Designing a minibinder against the acyl-CoA thioester hydrolase YbgC

The binder covers an exposed strand edge on the bacterial acyl-CoA thioester hydrolase YbgC, together with a neighbouring aromatic patch and the loops around it. The structures and outcomes described here all come from computational prediction and scoring of the interface, not from measurement.

Target sequence: MTINIDFDFDISKISFDTILRVRYAETDNMGVVYYGNYFTWFEVARTDVLRQLGYPYSLLEKDGVLLPVVEASARYMAPFRYDEEVLIKSKITEFNEIKIVFNYDAYRLSDMKLCTCGRTRHAFIGPDGRVLKNDPGGKVKALADLLKRYQSKASEN

Starting design, a 68-residue minibinder: MKRFNLYLKIGDKLFFLKEIDDNELMFFLSKGDYTHRLIPDLKTGYVRESFEFELDGERYVASRIYKQ

Backbone model:
Amino acid sequence: MTINIDFDFDISKISFDTILRVRYAETDNMGVVYYGNYFTWFEVARTDVLRQLGYPYSLLEKDGVLLPVVEASARYMAPFRYDEEVLIKSKITEFNEIKIVFNYDAYRLSDMKLCTCGRTRHAFIGPDGRVLKNDPGGKVKALADLLKRYQSKASEN
Amino acid sequence: MKRFNLYLKIGDKLFFLKEIDDNELMFFLSKGDYTHRLIPDLKTGYVRESFEFELDGERYVASRIYKQ
């Protein structure tokens, strides 16, 4: 019997915004963001999502829940350049007892051009390095409940 | 400096061409759209990193394996 994390709404309809400014150190000699920096931006955005929900990643780790990446991908359609502002719209697209998946759409803020799309899949892992089974301590369910409350507050406004 | 194996992709098949460095890869990636993928192995700490892109109508894959 598995712990049932279900949502009665489409969780992918909830979007979270993060704004970054491209730093010089993130660009190559041509002034274009080096490909190695985009997954760091997605990490910033993902941790902002957790913070906005009220369960920041540092507290999850303290509570024995790790979220290592098991797959990451991105499509780059246009470059970002030094000193541009980047709007990352993040969504949780899958969330159950064993995994959570984030999508990221990165726009150039000045013209709202979609320049990069990304996706990361994460497993819920305990401090012993093993997959968490049956959500010991209810911490994954607590995160799911926070997402439900977040959606309820957004619906009331 | 990062080094990648570069392949020509024809259908589902990959044909090794040469090893390239990060500067060469960045030059190729600058020419258009590309995809970037990371597959970590959580047990070993190795990560498979790959890029897929198109140059002059031909599709290419650049890939490497590294340890985090």
């Amino acid at each position: 019997m598995t712990i049932n994390i279900d949502f009665d709404f489409d969780i992918s309809k909830i979007s979270f915004d993060t704004i970054l400014r491209v730093r010089y150190a993130e660009t190559d000699n041509m002034g274009v963001v080096y490909y190695g920096n985009y997954f760091t931006w997605f990490e910033v955005a993902r941790t902002d999502v957790l913070r906005q929900l009220g369960y920041p990643y540092s507290l999850l780790e303290k509570d024995g829940v790790l979220l290592p990446v098991v797959e990451a991908s991105a499509r780059y359609m246009a470059p970002f350049r030094y000193d541009e502002e980047v709007l990352i719209k993040s969504k949780i697209t899958e969330f159950n007892e064993i995994k959570i998946v984030f999508n990221y759409d990165a726009y150039r803020l000045s013209d709202m051009k979609l320049c990069t799309c990304g996706r990361t899949r994460h497993a819920f892992i305990g401090p012993d390095g093993r997959v968490l089974k049956n959500d010991p301590g209810g911490k994954v369910k607590a995160l799911a409940d926070l997402l439900k409350r977040y959606q309820s507050k957004a619906s009331e406004n | 400096m990062k080094r990648f194996n570069l392949y020509l992709k024809i259908g589902d098949k990959l044909f090794f061409l040469k090893e390239i460095d990060d500067n060469e890869l960045m030059f190729f990636l600058s020419k258009g759209d590309y995809t970037h993928r990371l597959i970590p192995d959580l047990k070993t700490g190795y990560v498979r990193e790959s890029f897929e892109f198109e140059l002059d109508g031909e599709r290419y894959v650049a890939s490497r394996i590294y340890k985090q």

The binder's third strand pairs with the target's edge through backbone hydrogen bonds to target Ala72, Ala74 and Tyr76, while its first helix lies against target Tyr34 and Tyr35. Each candidate applies binder substitutions to the working design, the best so far, and is compared with it.

The first candidate combines Y34I and H36I and ranks far worse. In the starting design, binder Tyr34 pairs with and rests against target Tyr76, while binder His36 hydrogen-bonds to that tyrosine and touches target Tyr35 and Phe39. Isoleucine offers neither a ring nor a polar group, but the complex cannot be modelled with confidence, so the cause is uncertain.

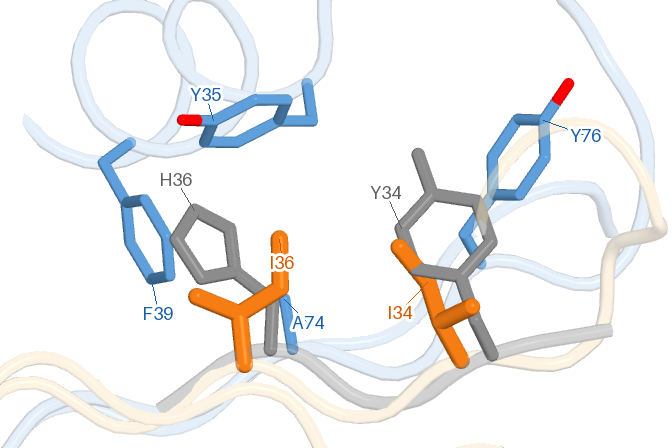
Y34I and H36I beside target Tyr35, Phe39, Ala74 and Tyr76, with old side chains in gray, new ones in orange and target residues in blue. In every panel, a dashed line is a polar contact in that particular model; the text counts only contacts that most of the models share.

With D22E and L42D, predicted affinity decreases sharply. Binder Glu22 keeps the aspartate's hydrogen bonds and packing with target Tyr34 and Tyr35. Binder Asp42, however, finds no lasting contact where leucine lay against target Pro68 and Val70, and binder Leu25 loses target Tyr35. A charge facing that nonpolar patch is the likelier culprit.

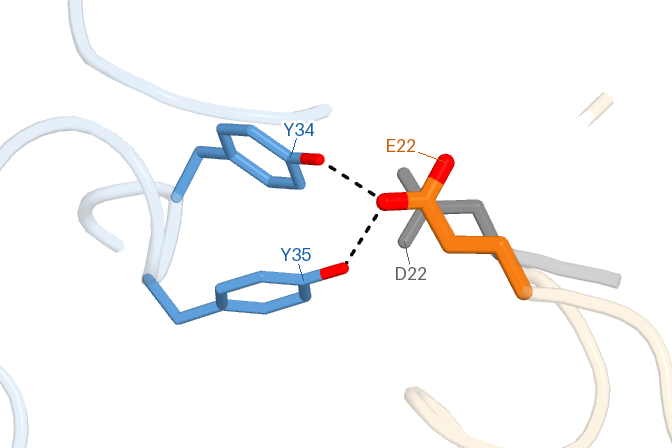
D22E beside target Tyr34 and Tyr35.

P40I ranks better and becomes the working design. Like proline, binder Ile40 packs against target Val69 and Val70, but it adds a backbone hydrogen bond with Val70. Proline has no amide hydrogen to donate, so replacing it plausibly lets the strand pairing run further. In the following loop, binder Leu42 also gains contact with target Ile125.

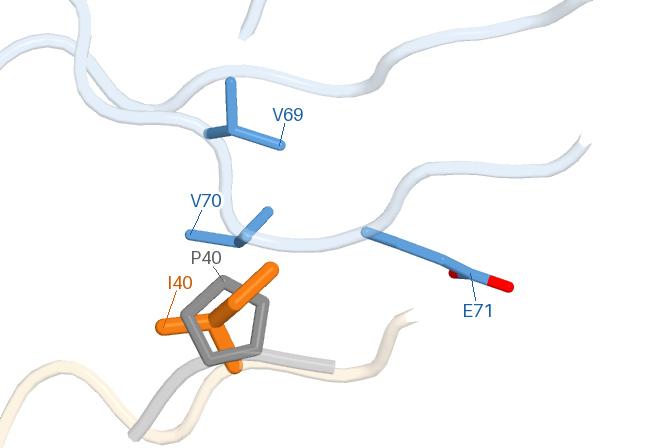
P40I with target Val69, Val70 and Glu71.

F4P ranks much worse. Binder Phe4, in the first strand, only grazes target Tyr35, and the variant has no reliable placement on the target. So slight a contact hardly explains the result; proline more probably disrupts the binder's own sheet.

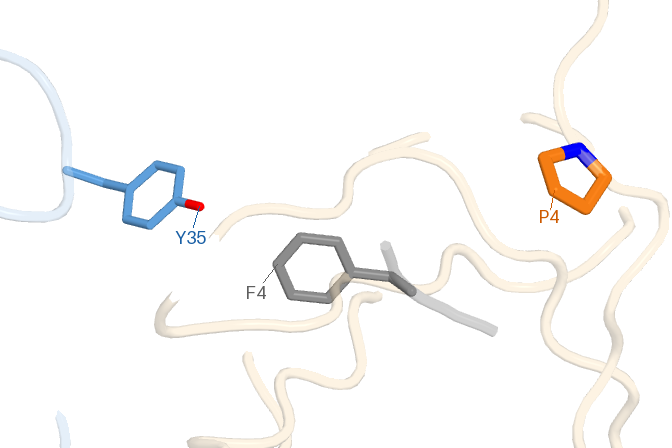
F4P near target Tyr35, overlaid on the earlier design's pose.

M26F is predicted to bind more weakly. On the binder's helix, Met26 lies against target Tyr34 and Tyr35, whereas phenylalanine contacts target Asp28 instead. Binder Lys2 also loses its hydrogen bond to target Tyr34. The rigid ring appears to fit against the tyrosines less well than a flexible aliphatic chain.

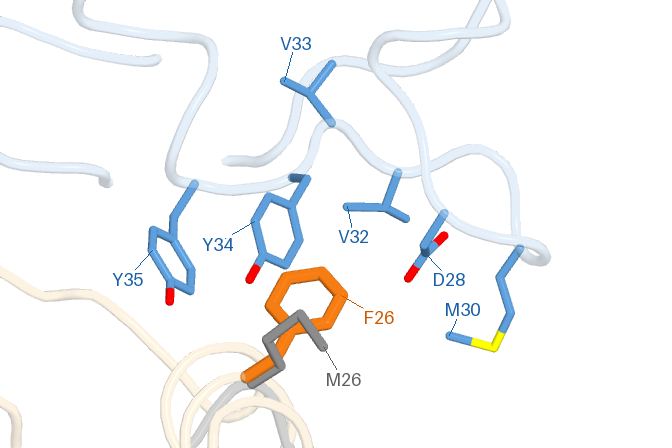
M26F among target Asp28, Met30, Tyr34 and Tyr35.

Y34F leaves computed binding about level and is not kept. Binder Phe34 retains the backbone pairing and packing with target Tyr76 and adds contact with target Tyr35. The hydroxyl it gives up made no hydrogen bond to the target, which may be why its removal matters so little.

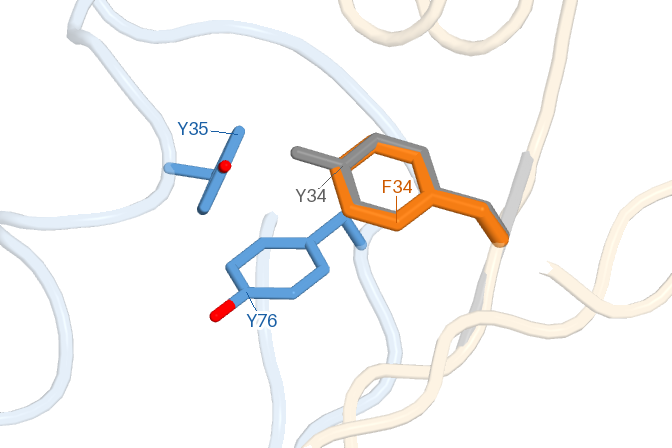
Y34F with target Tyr35 and Tyr76.

L29I together with F51L ranks far worse. Binder Leu29 in the helix and Phe51 in the fourth strand both rest against target Tyr35 in the working design, and the variant yields no dependable model of the complex. Both changes conserve hydrophobicity, so shape may matter here, for the interface or for the binder's fold.

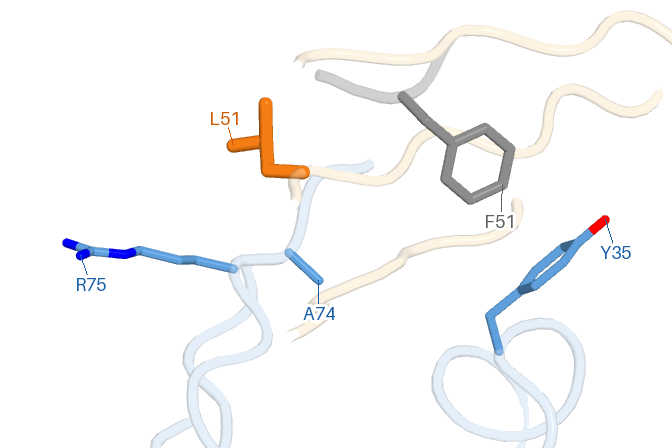
F51L near target Tyr35, Ala74 and Arg75, overlaid on the earlier design's pose.

For L42E with E49Q, computed binding goes down steeply. Binder Glu42 still reaches target Ile125 but gives up Pro68 and Val70, and binder Asp22 stops packing against target Tyr35. Binder residue 49 only brushes Tyr35 in either form. As with aspartate, the contacts suggest that an acid at 42 suits the nonpolar patch poorly, though neither is tested alone.

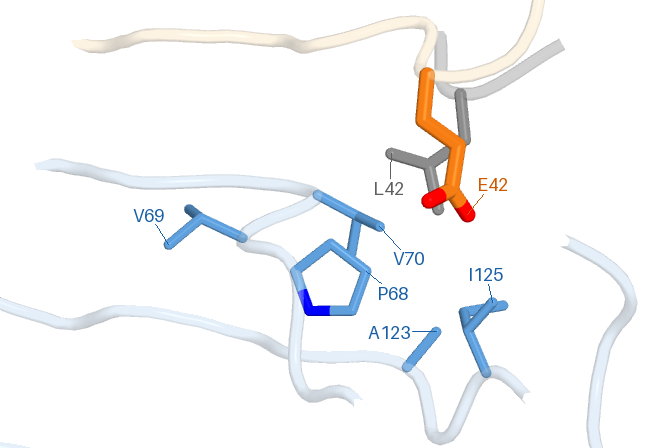
L42E with target Pro68, Val69, Val70, Ala123 and Ile125.

Pairing E49G with F51L is predicted to destabilize the complex greatly. No trustworthy arrangement emerges. Glycine could loosen the binder's fourth strand, and leucine removes the ring that met target Tyr35. F51L has now appeared in two such candidates, which casts suspicion on it without isolating it.

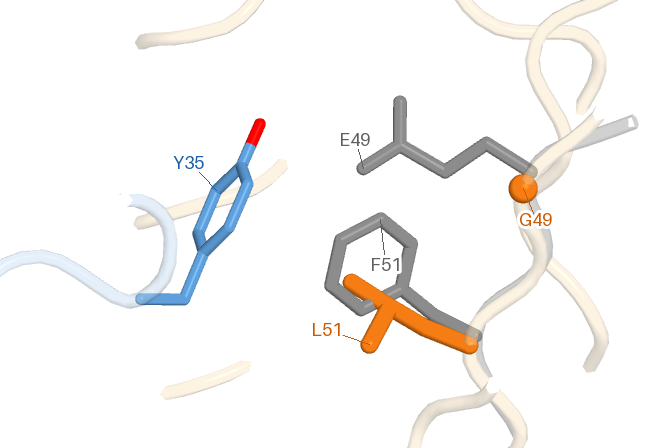
E49G and F51L near target Tyr35, overlaid on the earlier design's pose.

The candidate with M26L and H36Q is predicted to bind more tightly, and both substitutions carry forward. Binder Leu26 preserves the packing against target Tyr34 and Tyr35. Binder Gln36 keeps the backbone pairing with target Ala74 and the hydrogen bond to Tyr76, while shedding histidine's packing against Tyr35, Phe39 and Tyr76. Elsewhere, binder Tyr34 gains target Tyr35 and binder Arg37 loses target Ser73. These shifts do not clearly explain the gain, and neither substitution can be credited alone.

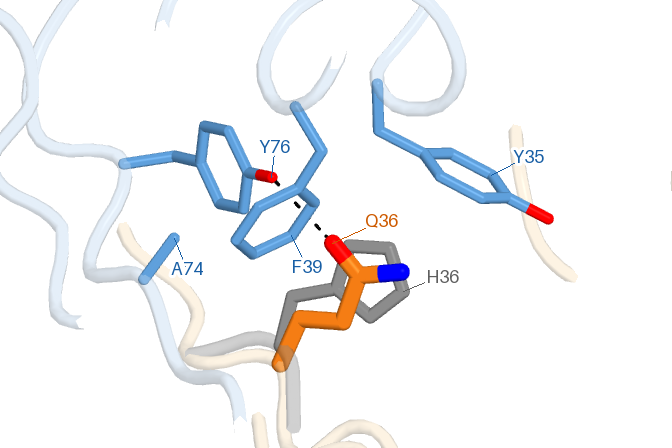
H36Q with target Tyr35, Phe39, Ala74 and Tyr76.

D22E with R37M ranks about the same, so the working design stands. Binder Glu22 adds packing to the existing hydrogen bonds with target Tyr34 and Tyr35. Binder Met37 lies against target Glu71 and Ser73, where arginine in this design only skims the strand. Binder Tyr34 loses its contact with target Tyr35, so gains and losses may cancel.

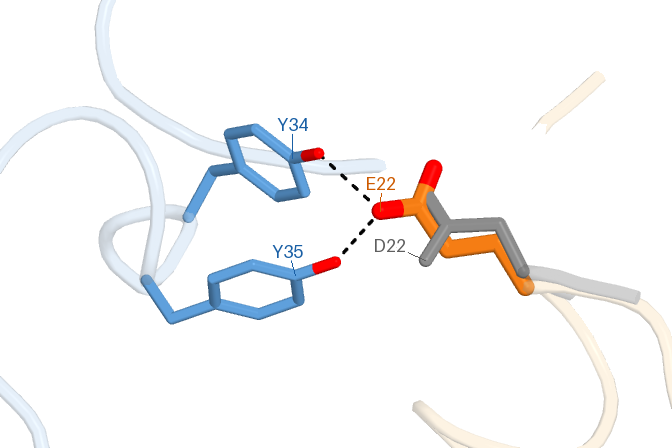
D22E next to target Tyr34 and Tyr35.

T35W and Q36V bring a large decrease in predicted affinity. Binder Trp35 adds target Ala74 to threonine's contact with Arg75. Binder Val36 packs against target Phe39, Ala74 and Tyr76, but cannot make glutamine's hydrogen bond to Tyr76. The binder's helix suffers too: Asp22 loses its hydrogen bonds to target Tyr34 and Tyr35, and Leu29 loses Tyr35. The added packing seemingly fails to repay these losses.

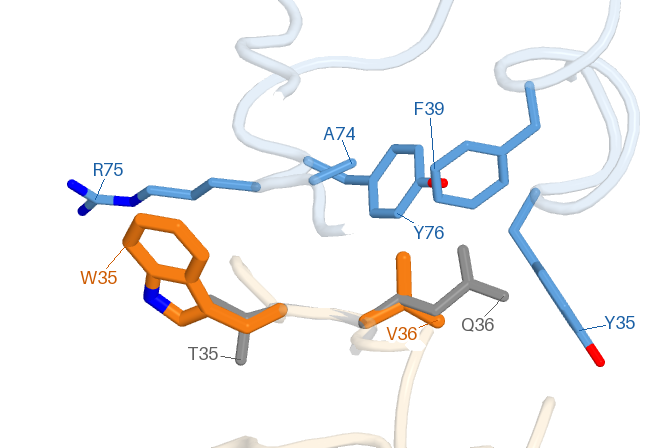
T35W and Q36V with target Tyr35, Phe39, Ala74, Arg75 and Tyr76.

Q36R combined with I40P ranks far worse. The binder's position on the target becomes uncertain. Restoring proline removes the amide hydrogen available to target Val70 and undoes an earlier gain, while arginine puts a long, charged chain among the target's aromatic rings. Both may contribute.

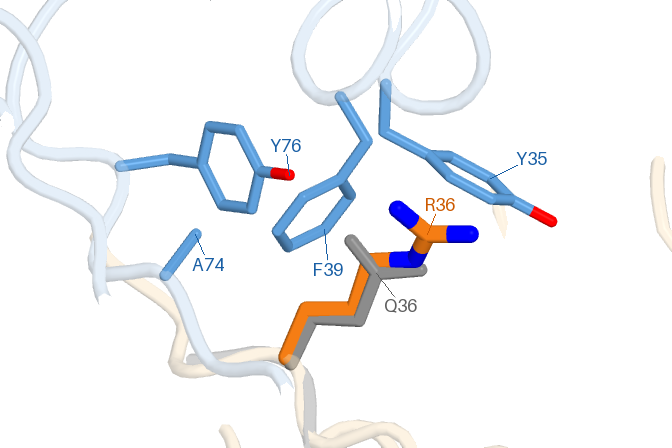
Q36R near target Tyr35, Phe39, Ala74 and Tyr76, overlaid on the earlier design's pose.

With Q36L and L38V, computed binding goes down. Both binder residues keep their backbone pairing, but Leu36 trades the hydrogen bond to target Tyr76 for packing against Tyr35 and Phe39, and the shorter Val38 no longer packs against target Phe39 or Ala72. Binder Lys2 gains a hydrogen bond to target Tyr35, yet binder Asp22 and Leu29 lose the same contacts as in the Val36 candidate. That repetition hints that a nonpolar residue at 36 unsettles the helix.

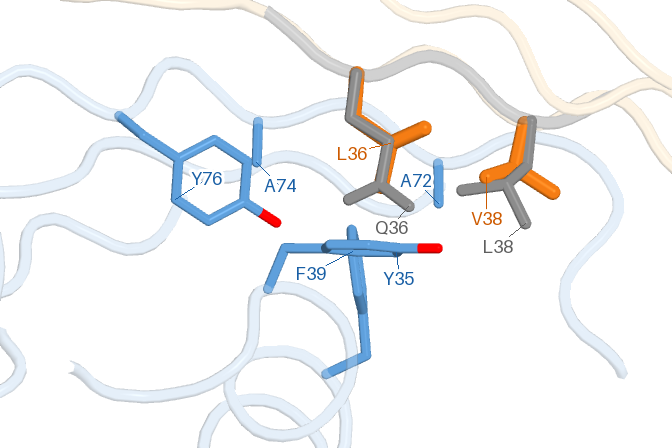
Q36L and L38V with target Tyr35, Phe39, Ala72, Ala74 and Tyr76.

Y34H with I40N ranks much worse. The prediction settles on no convincing complex. Binder Tyr34 had rested against target Tyr35 and Tyr76, and binder Ile40 against target Val69 and Val70. Smaller or more polar side chains may cover these surfaces poorly, but their effects cannot be separated.

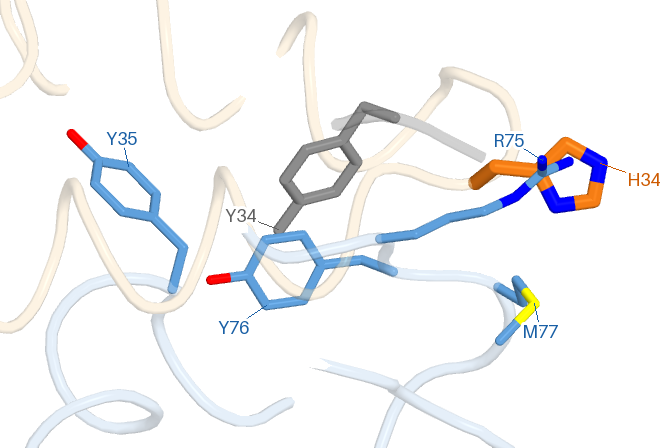
Y34H near target Tyr35, Arg75, Tyr76 and Met77, overlaid on the earlier design's pose.

D22E together with Y34F increases predicted affinity, and this becomes the working design. Binder Glu22 hydrogen-bonds to target Tyr34 and Tyr35 and, with its extra methylene, also packs against them. Binder Phe34 keeps all of tyrosine's contacts, including the one with target Tyr35 that disappeared when D22E accompanied R37M. Y34F alone was neutral in an earlier design, so the benefit may come from the glutamate or from the combination.

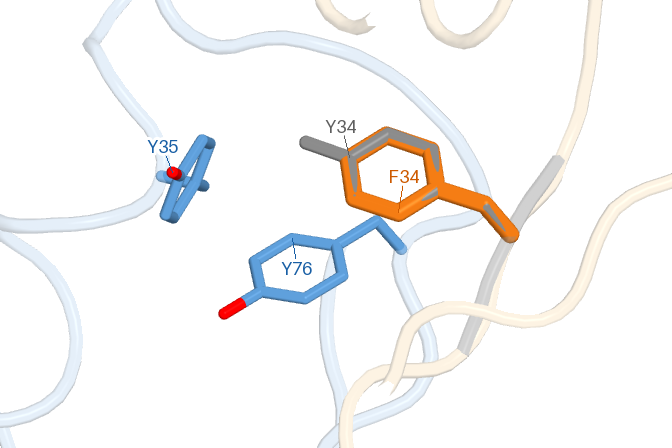
Y34F beside target Tyr35 and Tyr76.

F4Y with I40L is predicted to bind more weakly. Binder Leu40 keeps its pairing and packing with target Val70 but loses Val69. Binder Tyr4 gains a hydrogen bond to target Tyr35, while binder Glu22 stops packing against that ring and binder Lys2 loses its bond to target Tyr34. New contacts from binder Gln36 to target Tyr35 and from binder Arg37 to target Ser73 apparently do not compensate. Either substitution could be responsible.

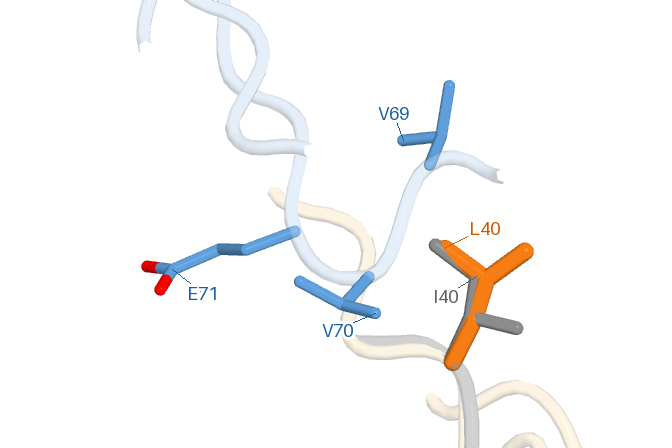
I40L with target Val69, Val70 and Glu71.

I40Y makes little difference to the ranking, and isoleucine stays. Binder Tyr40 reproduces the backbone hydrogen bond with target Val70 and the packing against Val69 and Val70. The site evidently has room for a ring, but the extra bulk reaches no new partner.

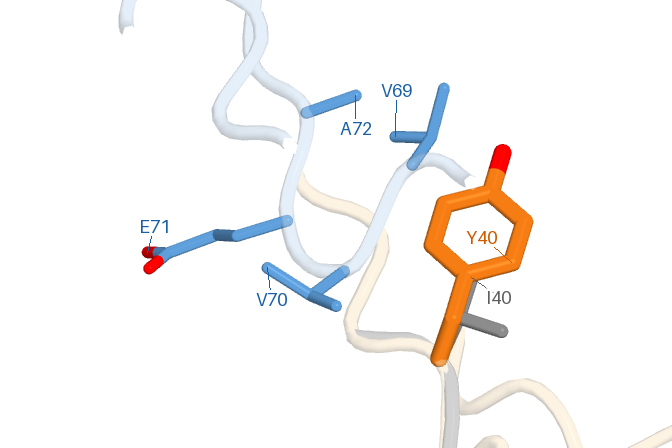
I40Y with target Val69, Val70, Glu71 and Ala72.

F34Y and I40H together are predicted to destabilize the complex severely. The binder cannot be placed with confidence. Tyrosine at binder position 34 was compatible with earlier designs, so suspicion falls more on the polar histidine facing target Val69 and Val70, although it is not tested alone.

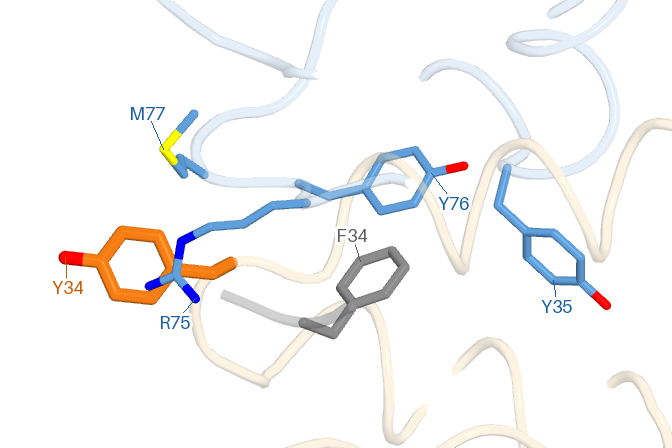
F34Y near target Tyr35, Arg75, Tyr76 and Met77, overlaid on the earlier design's pose.

The best design overall carries D22E, M26L, Y34F, H36Q and P40I. It ranks far better than the starting design, and its interface is predicted with confidence.

Final sequence: MKRFNLYLKIGDKLFFLKEIDENELLFFLSKGDFTQRLIIDLKTGYVRESFEFELDGERYVASRIYKQ

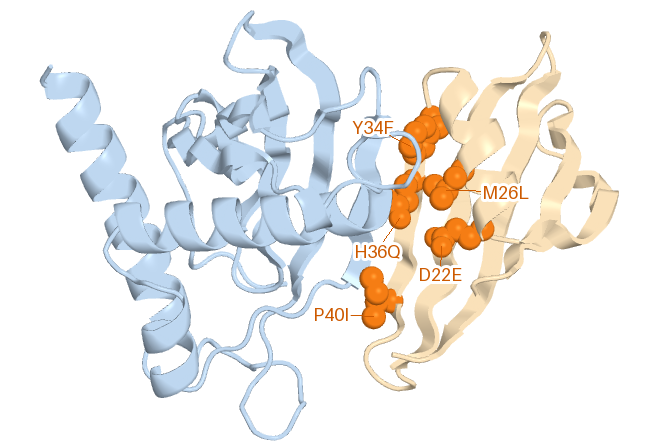
The whole final complex, with the target in pale blue, the binder in pale orange and the side chains that differ from the start as orange spheres.

The predictions favor a binder strand that pairs with the target's edge from Val70 to Tyr76. Binder position 40 does best with a free backbone amide and a largely nonpolar side chain covering target Val69 and Val70, as isoleucine or tyrosine provides. Along the same strand, they favor phenylalanine or tyrosine at 34, a neutral polar residue such as glutamine at 36 to hydrogen-bond with target Tyr76, and leucine at 38 to reach target Phe39. Binder Leu42 covers target Pro68, Val70 and Ile125. Binder Asp33 and Arg37 form salt bridges with target Arg75 and Glu71 in the final model, though neither is shown to be necessary.

Over target Tyr34 and Tyr35, the predictions favor an acid at binder position 22, glutamate in the best design, and an aliphatic chain at 26, with binder Leu29 and Phe51 left in place. They argue against proline at 4 or 40 and phenylalanine at 26. On weaker evidence, drawn from paired substitutions, they also disfavor acids at 42, asparagine or histidine at 40, and aliphatic residues or arginine at 36.